# Nanobody substitutions against a Microbacterium DUF1905 protein

The target is a DUF1905 domain-containing protein from Microbacterium.

Target sequence, possibly one domain of the protein: MQVEFAADIWRWEARAELWCFVAVPDEISEALHELPGPRAGFGSVPVEVRLAASVWRTSIFPETARGRFVLPLKKAVRQRYGLGVGDRVTVSIETVGI

Starting nanobody, numbered sequentially along the chain: EVQLQASGGGLVQAGGSLRLSCAASGRTSDIAAMAWFRQAPGKEREFVTAISLSDGSTSYTDSVKGRFTISRDNAKNTVYLEMNSLKPEDTAVYYCATAEYWLGPGMNNIYFYDYWGQGTQVTVSS

Computed backbone of the complex, before any changes:
Amino acid sequence: MQVEFAADIWRWEARAELWCFVAVPDEISEALHELPGPRAGFGSVPVEVRLAASVWRTSIFPETARGRFVLPLKKAVRQRYGLGVGDRVTVSIETVGI
Amino acid sequence: EVQLQASGGGLVQAGGSLRLSCAASGRTSDIAAMAWFRQAPGKEREFVTAISLSDGSTSYTDSVKGRFTISRDNAKNTVYLEMNSLKPEDTAVYYCATAEYWLGPGMNNIYFYDYWGQGTQVTVSS
């Protein structure tokens, strides 16, 4: 499964540390919940992510058991492109191993 | 960028003990969690244990519970793995890894972790 979407960067507010994410749109999240096979911890799905010139692998995971998926946006990528909370990015994700 | 140095591996007889260390350097203020994975020859890398650097919560794979203990020294940006009652099936290269967030004990997949050490060999003879 490979999809592209735009989303705003937000932070995980329960922590003093700056943990940044983008939300996977609801229609794409519904499709991800329907994928066959076992899930890793927290119902996570491994993906390859593309943002601008960067490609890396991470896990997306649902905020709640059946909720939207969120994609961590690691600091090295944010610094490379000068990205922060509230910025809108276009990302492509491709599921790994399914 | 984070660099990880794993050490403390070696050869030990079954029932013996080893203590592994993983020291982090570079952008260590971004580290929220550290974990150990292991890879036996011909097998996939598997989760062993993880610890939050903020609150000290831990997670263990079932096969090591009661035998292995993860701990942290935040001042040194180092985690330790105390391995007791070692079995031949614990033979593997042990890798440490870091993540920029901590979701809790379910962070048991390699794709949660961004930076990886080169590993240290543990060999347990029967």

All structures and binding outcomes here are computed predictions, not measurements.

## CDR3 and the target's Arg57–Phe61 stretch

The first variant makes two substitutions in the nanobody's CDR3, Leu103Tyr and Tyr111Asn. Leu103 rests on target Phe61, while Tyr111 lies across target Pro46, Arg57 and Thr58 and forms a main-chain hydrogen bond with Ser59. The pair is predicted to diminish binding sharply, so the starting design remains the incumbent, the best so far. No reliable pose emerges. Asparagine may cover too little surface, or tyrosine may crowd Phe61, but the effects cannot be separated.

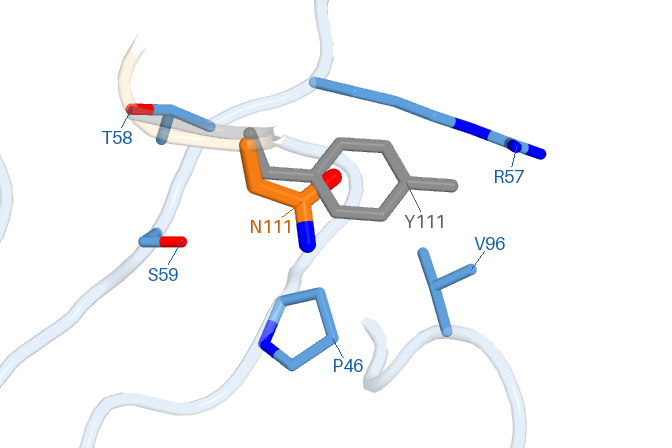
Tyr111Asn overlaid on the earlier design's pose near target Pro46, Arg57, Thr58 and Ser59, with the old side chain gray, the new one orange and target residues blue. Dashes in these pictures mark polar contacts in a single prediction; the text counts only contacts that most of the models share.

Gly106Asn adds a side chain where CDR3 just grazes target Gly41 and Phe42. The variant ranks far worse and is dropped. It has no dependable pose to inspect, but glycine can fit tight spaces and adopt backbone angles that other residues find costly, and the loop may need either property here.

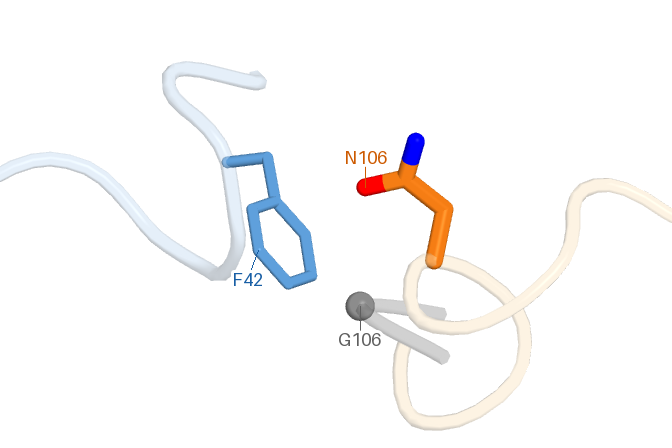
Gly106Asn beside target Phe42.

Phe112Asp replaces a CDR3 ring that lies against target Ser44 and Ser59. The modelled interface improves, and this variant becomes the incumbent. Asp112 hydrogen-bonds to Ser59. A small hydrogen-bond acceptor probably suits this hydroxyl-bearing patch better than a phenyl ring, which has no comparable way to pair with a serine.

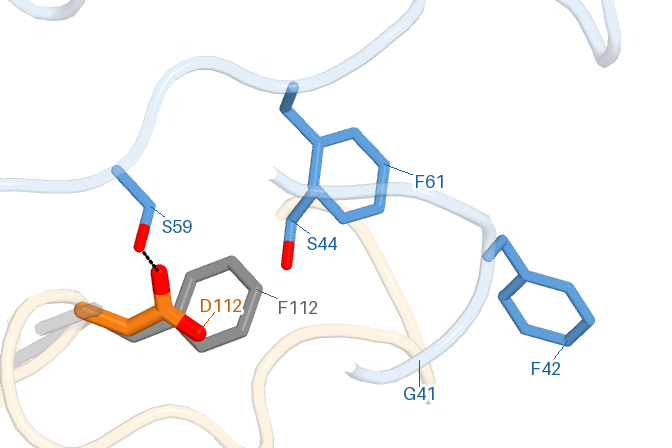
Phe112Asp among target Phe42, Ser44, Ser59 and Phe61.

## The target's basic residues and Phe42 loop

Arg27Thr in CDR1 comes with Ser54Asp in CDR2. In the incumbent, Arg27 only brushes target Gln79, and Ser54 does the same with target Arg15. The combination is predicted to be harmless but no better, and is not kept. Thr27 finds no lasting partner, Asp54 settles against Arg15, and binder Asn109 picks up contact with target Ala40. Both substituted positions seem peripheral.

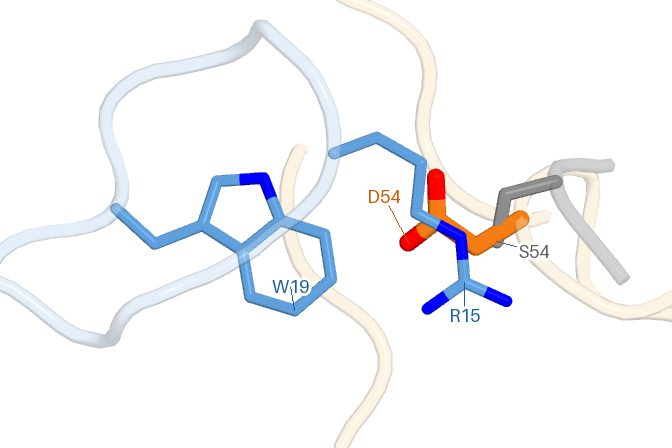
Ser54Asp near target Arg15 and Trp19.

Pro105Phe and Asp112Pro alter the CDR3 residue that sits on target Phe42 and the one bonded to target Ser59. The result is a large predicted loss, and the incumbent stays. The complex cannot be modelled with confidence. Proline at 112 lacks the carboxylate and restricts the backbone, which is a plausible cause, though the new ring at 105 could also contribute.

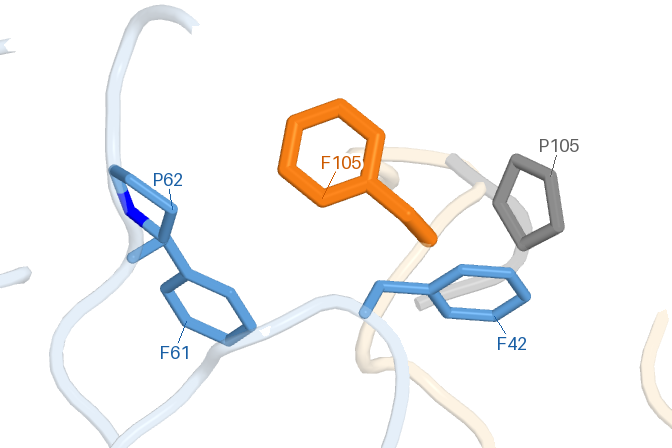
Pro105Phe with target Phe42, Phe61 and Pro62.

Asp114Thr changes a CDR3 residue that lies against target Lys74 and forms a salt bridge with it. Predicted binding is essentially unchanged, and the incumbent keeps Asp114. Threonine hardly reaches the lysine, while binder Tyr111 gains a backbone hydrogen bond to Lys74 and loses contact with target Pro46. Either the salt bridge is worth little or this rearrangement compensates for it.

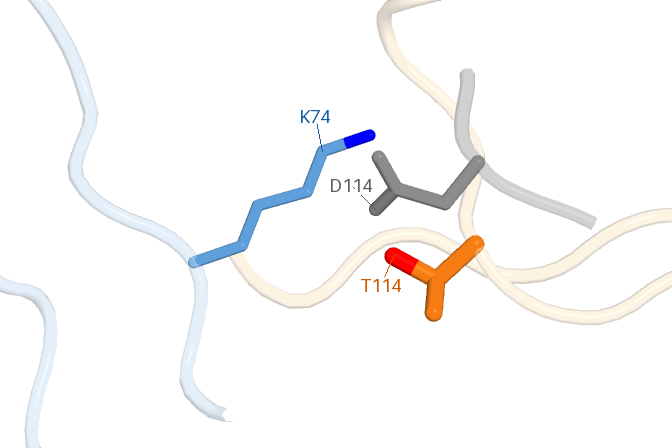
Asp114Thr next to target Lys74.

Ser54Glu and Asp114Glu put glutamate at the binder's light contact with target Arg15 and at its salt bridge with target Lys74. This variant ranks about level with the incumbent and is set aside. Glu54 forms a salt bridge with Arg15, Glu114 touches Lys74 without one, and binder Arg27 hydrogen-bonds to target Gln79. The changes might cancel, but the earlier variants suggest that these charge pairs simply matter little, perhaps because water competes for them.

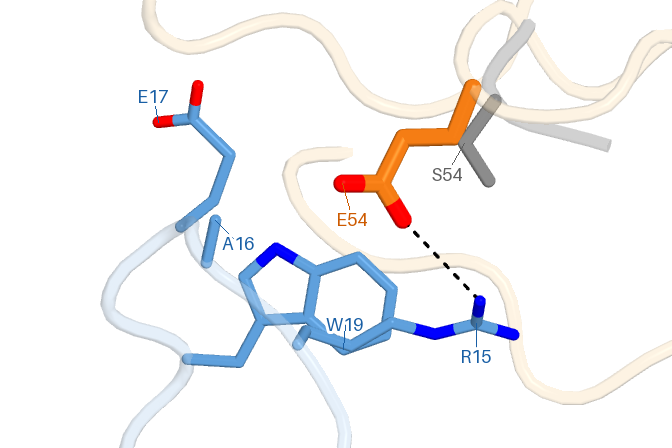
Ser54Glu near target Arg15, Glu17 and Trp19.

## Around target Trp19

Ala32Val enlarges a CDR1 side chain that sits against target Trp19. It is predicted to be harmful, so alanine stays. Val32 still touches Trp19, and the contacts alone do not explain the drop. The branched side chain may fit less comfortably between the tryptophan and the nanobody's own loops.

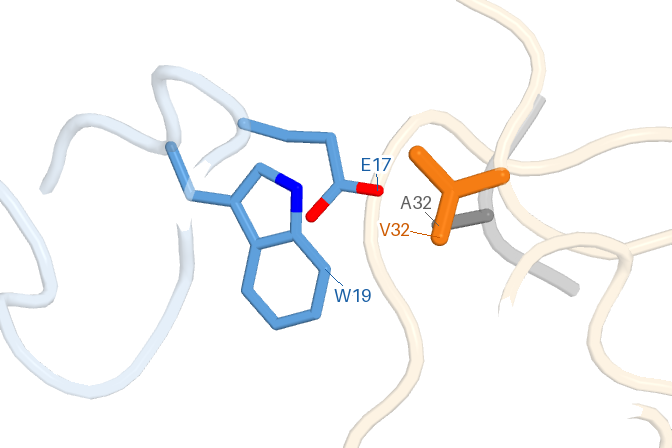
Ala32Val beside target Glu17 and Trp19.

Tyr101Leu is paired with Asn108Val in CDR3. Tyr101 nestles among target Trp19, Phe21 and Pro72, and Asn108 contacts target Ala40. Together they are predicted to boost binding, and both join Asp112 in the new incumbent. Leu101 keeps Trp19 and Pro72 but trades Phe21 for Lys74, while Val108 has no consistent target contact. Binder Asn109 now hydrogen-bonds to target Ser59, and the backbone of binder Asp112 to target Lys74. The loop may be seating better, although neither substitution can be credited alone.

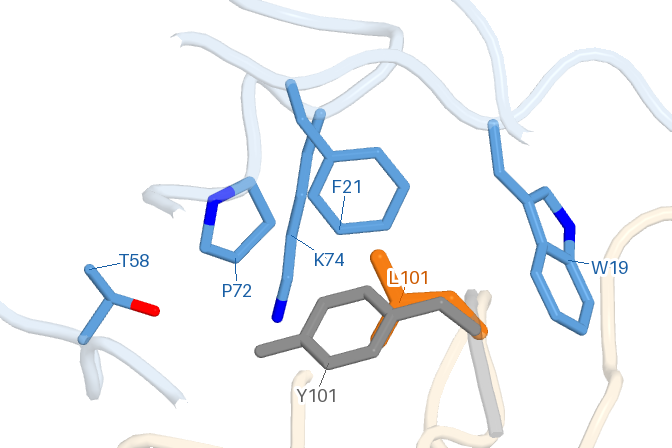
Tyr101Leu among target Trp19, Phe21, Pro72 and Lys74.

## CDR3 from target Phe42 to Lys75

In the variant carrying Pro105Trp and Asp112Leu, the outgoing proline touches target Phe42, and the outgoing aspartate bonds to target Ser59 and, through its backbone, Lys74. The modelled interface deteriorates severely, and neither change is retained. There is no trustworthy pose. As with the earlier pair at these positions, an aromatic ring at 105 coincides with a nonpolar residue at 112. Losing the side-chain bond to Ser59 would fit both results, but so would a poorly accommodated ring.

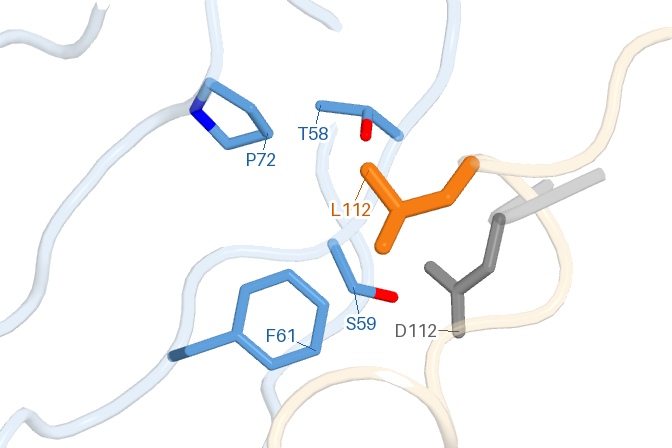
Asp112Leu near target Thr58, Ser59, Phe61 and Pro72.

Glu100Asp arrives with Met107Phe. Binder Glu100 lies along target Lys74 and Lys75, hydrogen-bonds to the Lys75 backbone, and makes a main-chain hydrogen bond with Trp19. Binder Met107 leans on target Phe61. The variant ranks worse, leaving the incumbent in place. Asp100 retains only the Trp19 bond, Phe107 still meets Phe61, and binder Leu103 gains contact with Trp19. Aspartate has the same charge but is one methylene shorter, so lost reach is a likely explanation, though Phe107 may share the cost.

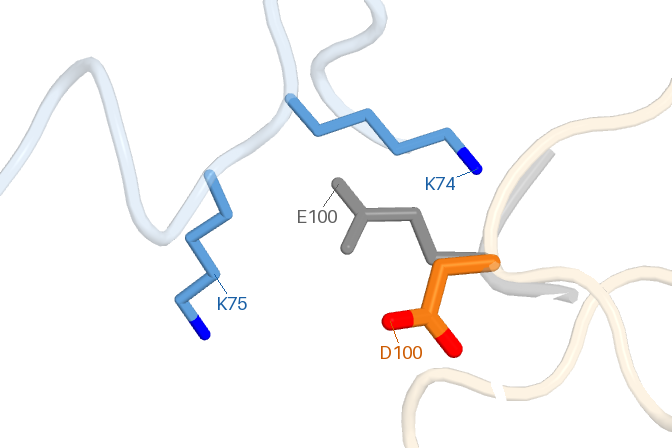
Glu100Asp beside target Lys74 and Lys75.

Gly106Phe and Tyr111Arg both fall in CDR3. At this stage Gly106 makes a backbone hydrogen bond to target Ser44, and Tyr111 covers target Arg57 and Thr58 while hydrogen-bonding to Arg57. A steep predicted loss follows, and the variant is discarded. No convincing pose is found. Position 106 has already fared badly with a smaller side chain, and Arg111 would bring a positive charge close to Arg57, so either change could be responsible.

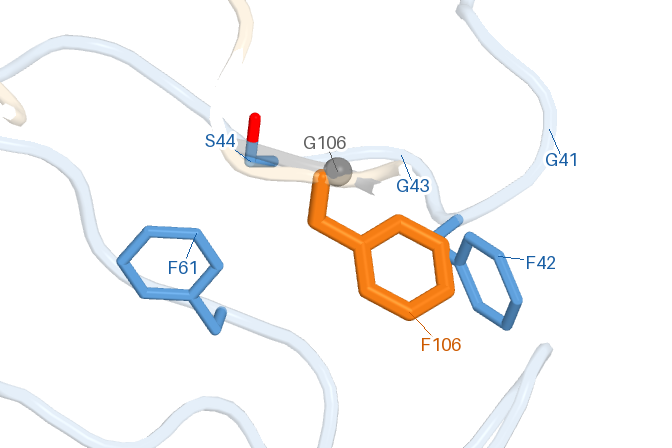
Gly106Phe overlaid on the earlier design's pose near target Gly41, Phe42, Ser44 and Phe61.

Glu100Asp is tried again, now with Asn109Lys. The binder's Glu100 engages target Trp19, Lys74 and Lys75, and its Asn109 hydrogen-bonds to target Ser59. This pairing is predicted to be very harmful and is not carried forward. Asp100 again keeps only the Trp19 bond, Lys109 merely skims Ser59, and binder Leu101 loses Lys74. The drop is larger than with Met107Phe as the partner, which hints that the compact amide at 109 matters too.

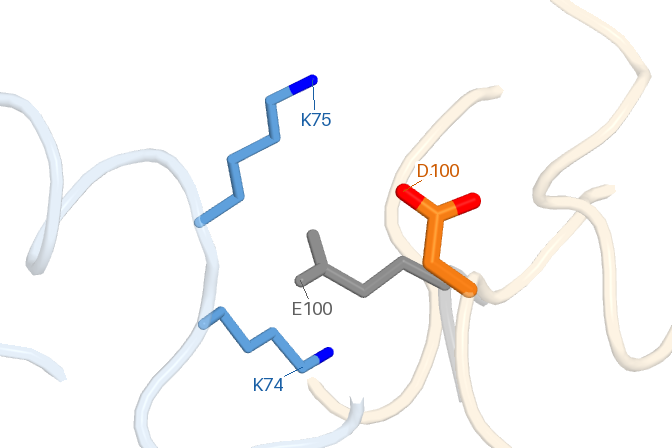
Glu100Asp with target Lys74 and Lys75.

Leu103Arg swaps out a CDR3 leucine that now lies against target Phe21 and Phe61. Predicted binding diminishes greatly, so the incumbent stands. Arg103 holds on to Phe61 alone, and the whole pose moves. Binder Glu100 and Leu101 leave target Lys74 and gain packing on Trp19 and Phe21 respectively, binder Ala32 leaves Trp19, and binder Tyr111 reaches target Val96. This aromatic patch probably favors a compact hydrophobic side chain over a long, charged one.

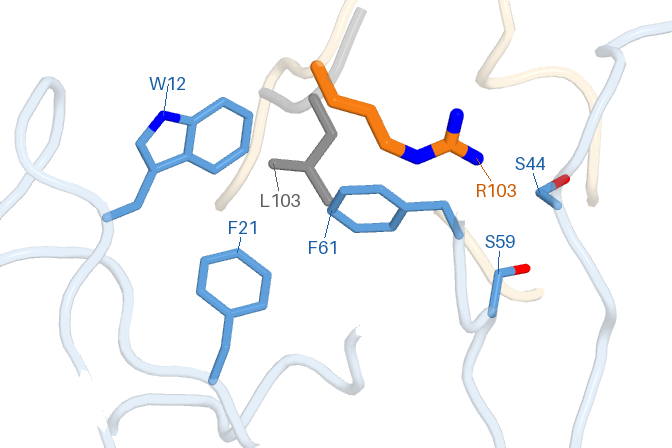
Leu103Arg among target Trp12, Phe21, Ser59 and Phe61.

## Target Arg57 and the Trp19 and Phe42 loops

Tyr111Ile replaces the binder ring that covers target Arg57 and Thr58 and hydrogen-bonds to Arg57. The modelled interface deteriorates, and tyrosine is kept. Ile111 touches Pro46 as well as Arg57 and Thr58, but the hydrogen bond is gone. Hydrophobic contact alone seems an incomplete substitute for a flat ring with a polar tip.

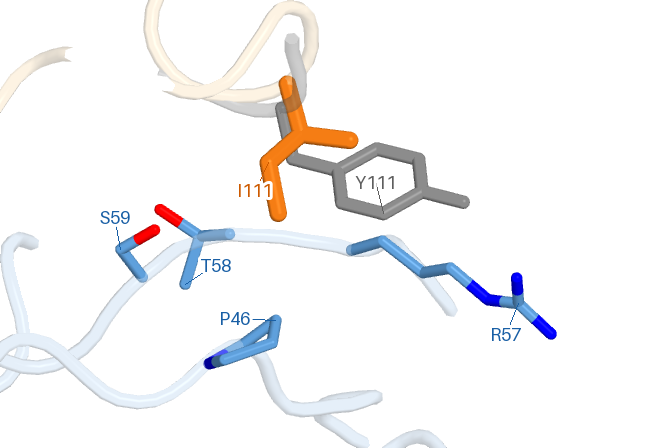
Tyr111Ile against target Pro46, Arg57, Thr58 and Ser59.

Ala32Tyr and Tyr111Val revisit the CDR1 contact with target Trp19 and the CDR3 contact with target Arg57 and Thr58. The pair ranks worse than the incumbent and is dropped. Tyr32 touches target Glu17 as well as Trp19, and Val111 stays on Arg57 and Thr58 without a hydrogen bond. Their shares are unknown, but the result agrees with the single substitutions that enlarged position 32 or made 111 aliphatic.

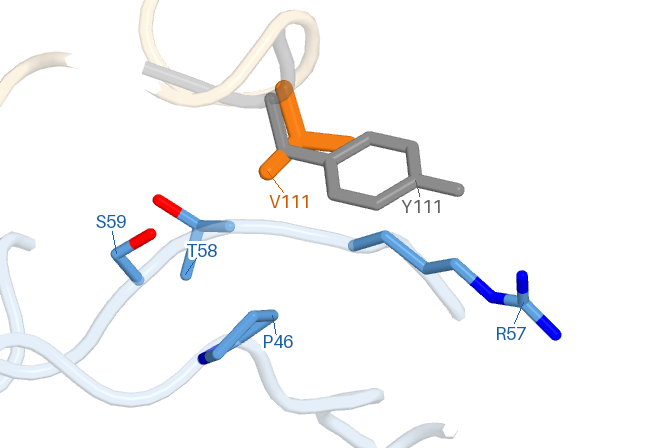
Tyr111Val against target Pro46, Arg57, Thr58 and Ser59.

Trp102Phe and Pro105Arg change a CDR3 residue in marginal contact with target Trp19 and another that rests on target Phe42. The outcome is a predicted gain, and both enter the incumbent. Phe102 is still only just in touch with Trp19, and Arg105 lies against Phe42, so the contacts offer no clear explanation. Arginine can pair favorably with an aromatic face, and replacing proline or trimming tryptophan might ease the loop's fit, but neither substitution is tested alone.

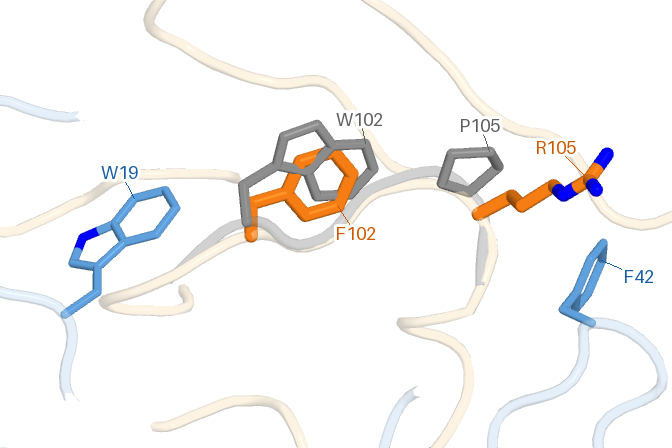
Pro105Arg and Trp102Phe with target Trp19 and Phe42.

## The interface as a whole

That variant is the overall best, carrying Tyr101Leu, Trp102Phe, Pro105Arg, Asn108Val and Phe112Asp. It ranks far better than the starting nanobody, and its interface is predicted with confidence.

Final sequence: EVQLQASGGGLVQAGGSLRLSCAASGRTSDIAAMAWFRQAPGKEREFVTAISLSDGSTSYTDSVKGRFTISRDNAKNTVYLEMNSLKPEDTAVYYCATAELFLGRGMVNIYDYDYWGQGTQVTVSS

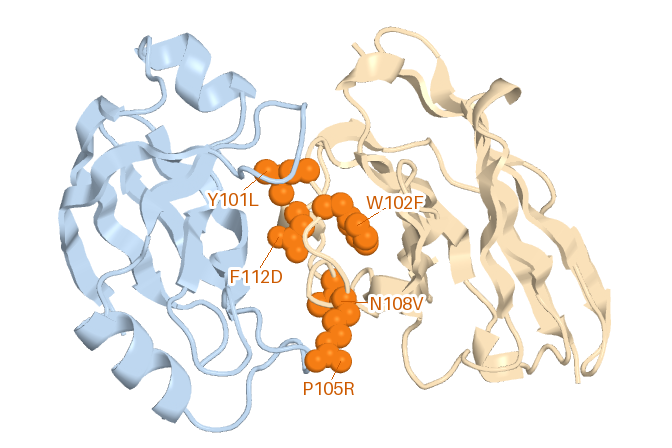
The final complex, with the target pale blue, the binder pale orange and the side chains that differ from the start as orange spheres.

The predictions favor a binder whose CDR3 carries the interface, matching hydrophobic side chains to the target's aromatic surfaces. Leu103 meets target Trp12, Phe21 and Phe61, and Met107 also covers Phe61. Leu101 lies on target Trp19, Pro72 and Lys74, with a small CDR1 residue, Ala32, also on Trp19. In the final model, Arg105 and Val108 both contact target Phe42, and Val108 reaches Ala40. Support for the new residues at 101, 102, 105 and 108 comes only from paired substitutions.

At the target's polar sites, the models favor hydrogen-bonding partners of suitable length: Asp112 and probably Asn109 for Ser59, Tyr111 for Arg57, and Glu100 to reach the Lys75 backbone. Binder position 106, whose backbone bonds to target Ser44, appears to need glycine. Binder positions 27, 54 and 114 look tolerant, with no predicted reward for the variant that adds a salt bridge to target Arg15.

The predictions argue against a side chain at 106, arginine at 103, extra bulk at 32 and replacing the tyrosine at 111. With less certainty, they also discourage shortening Glu100, putting lysine at 109 or making 112 nonpolar.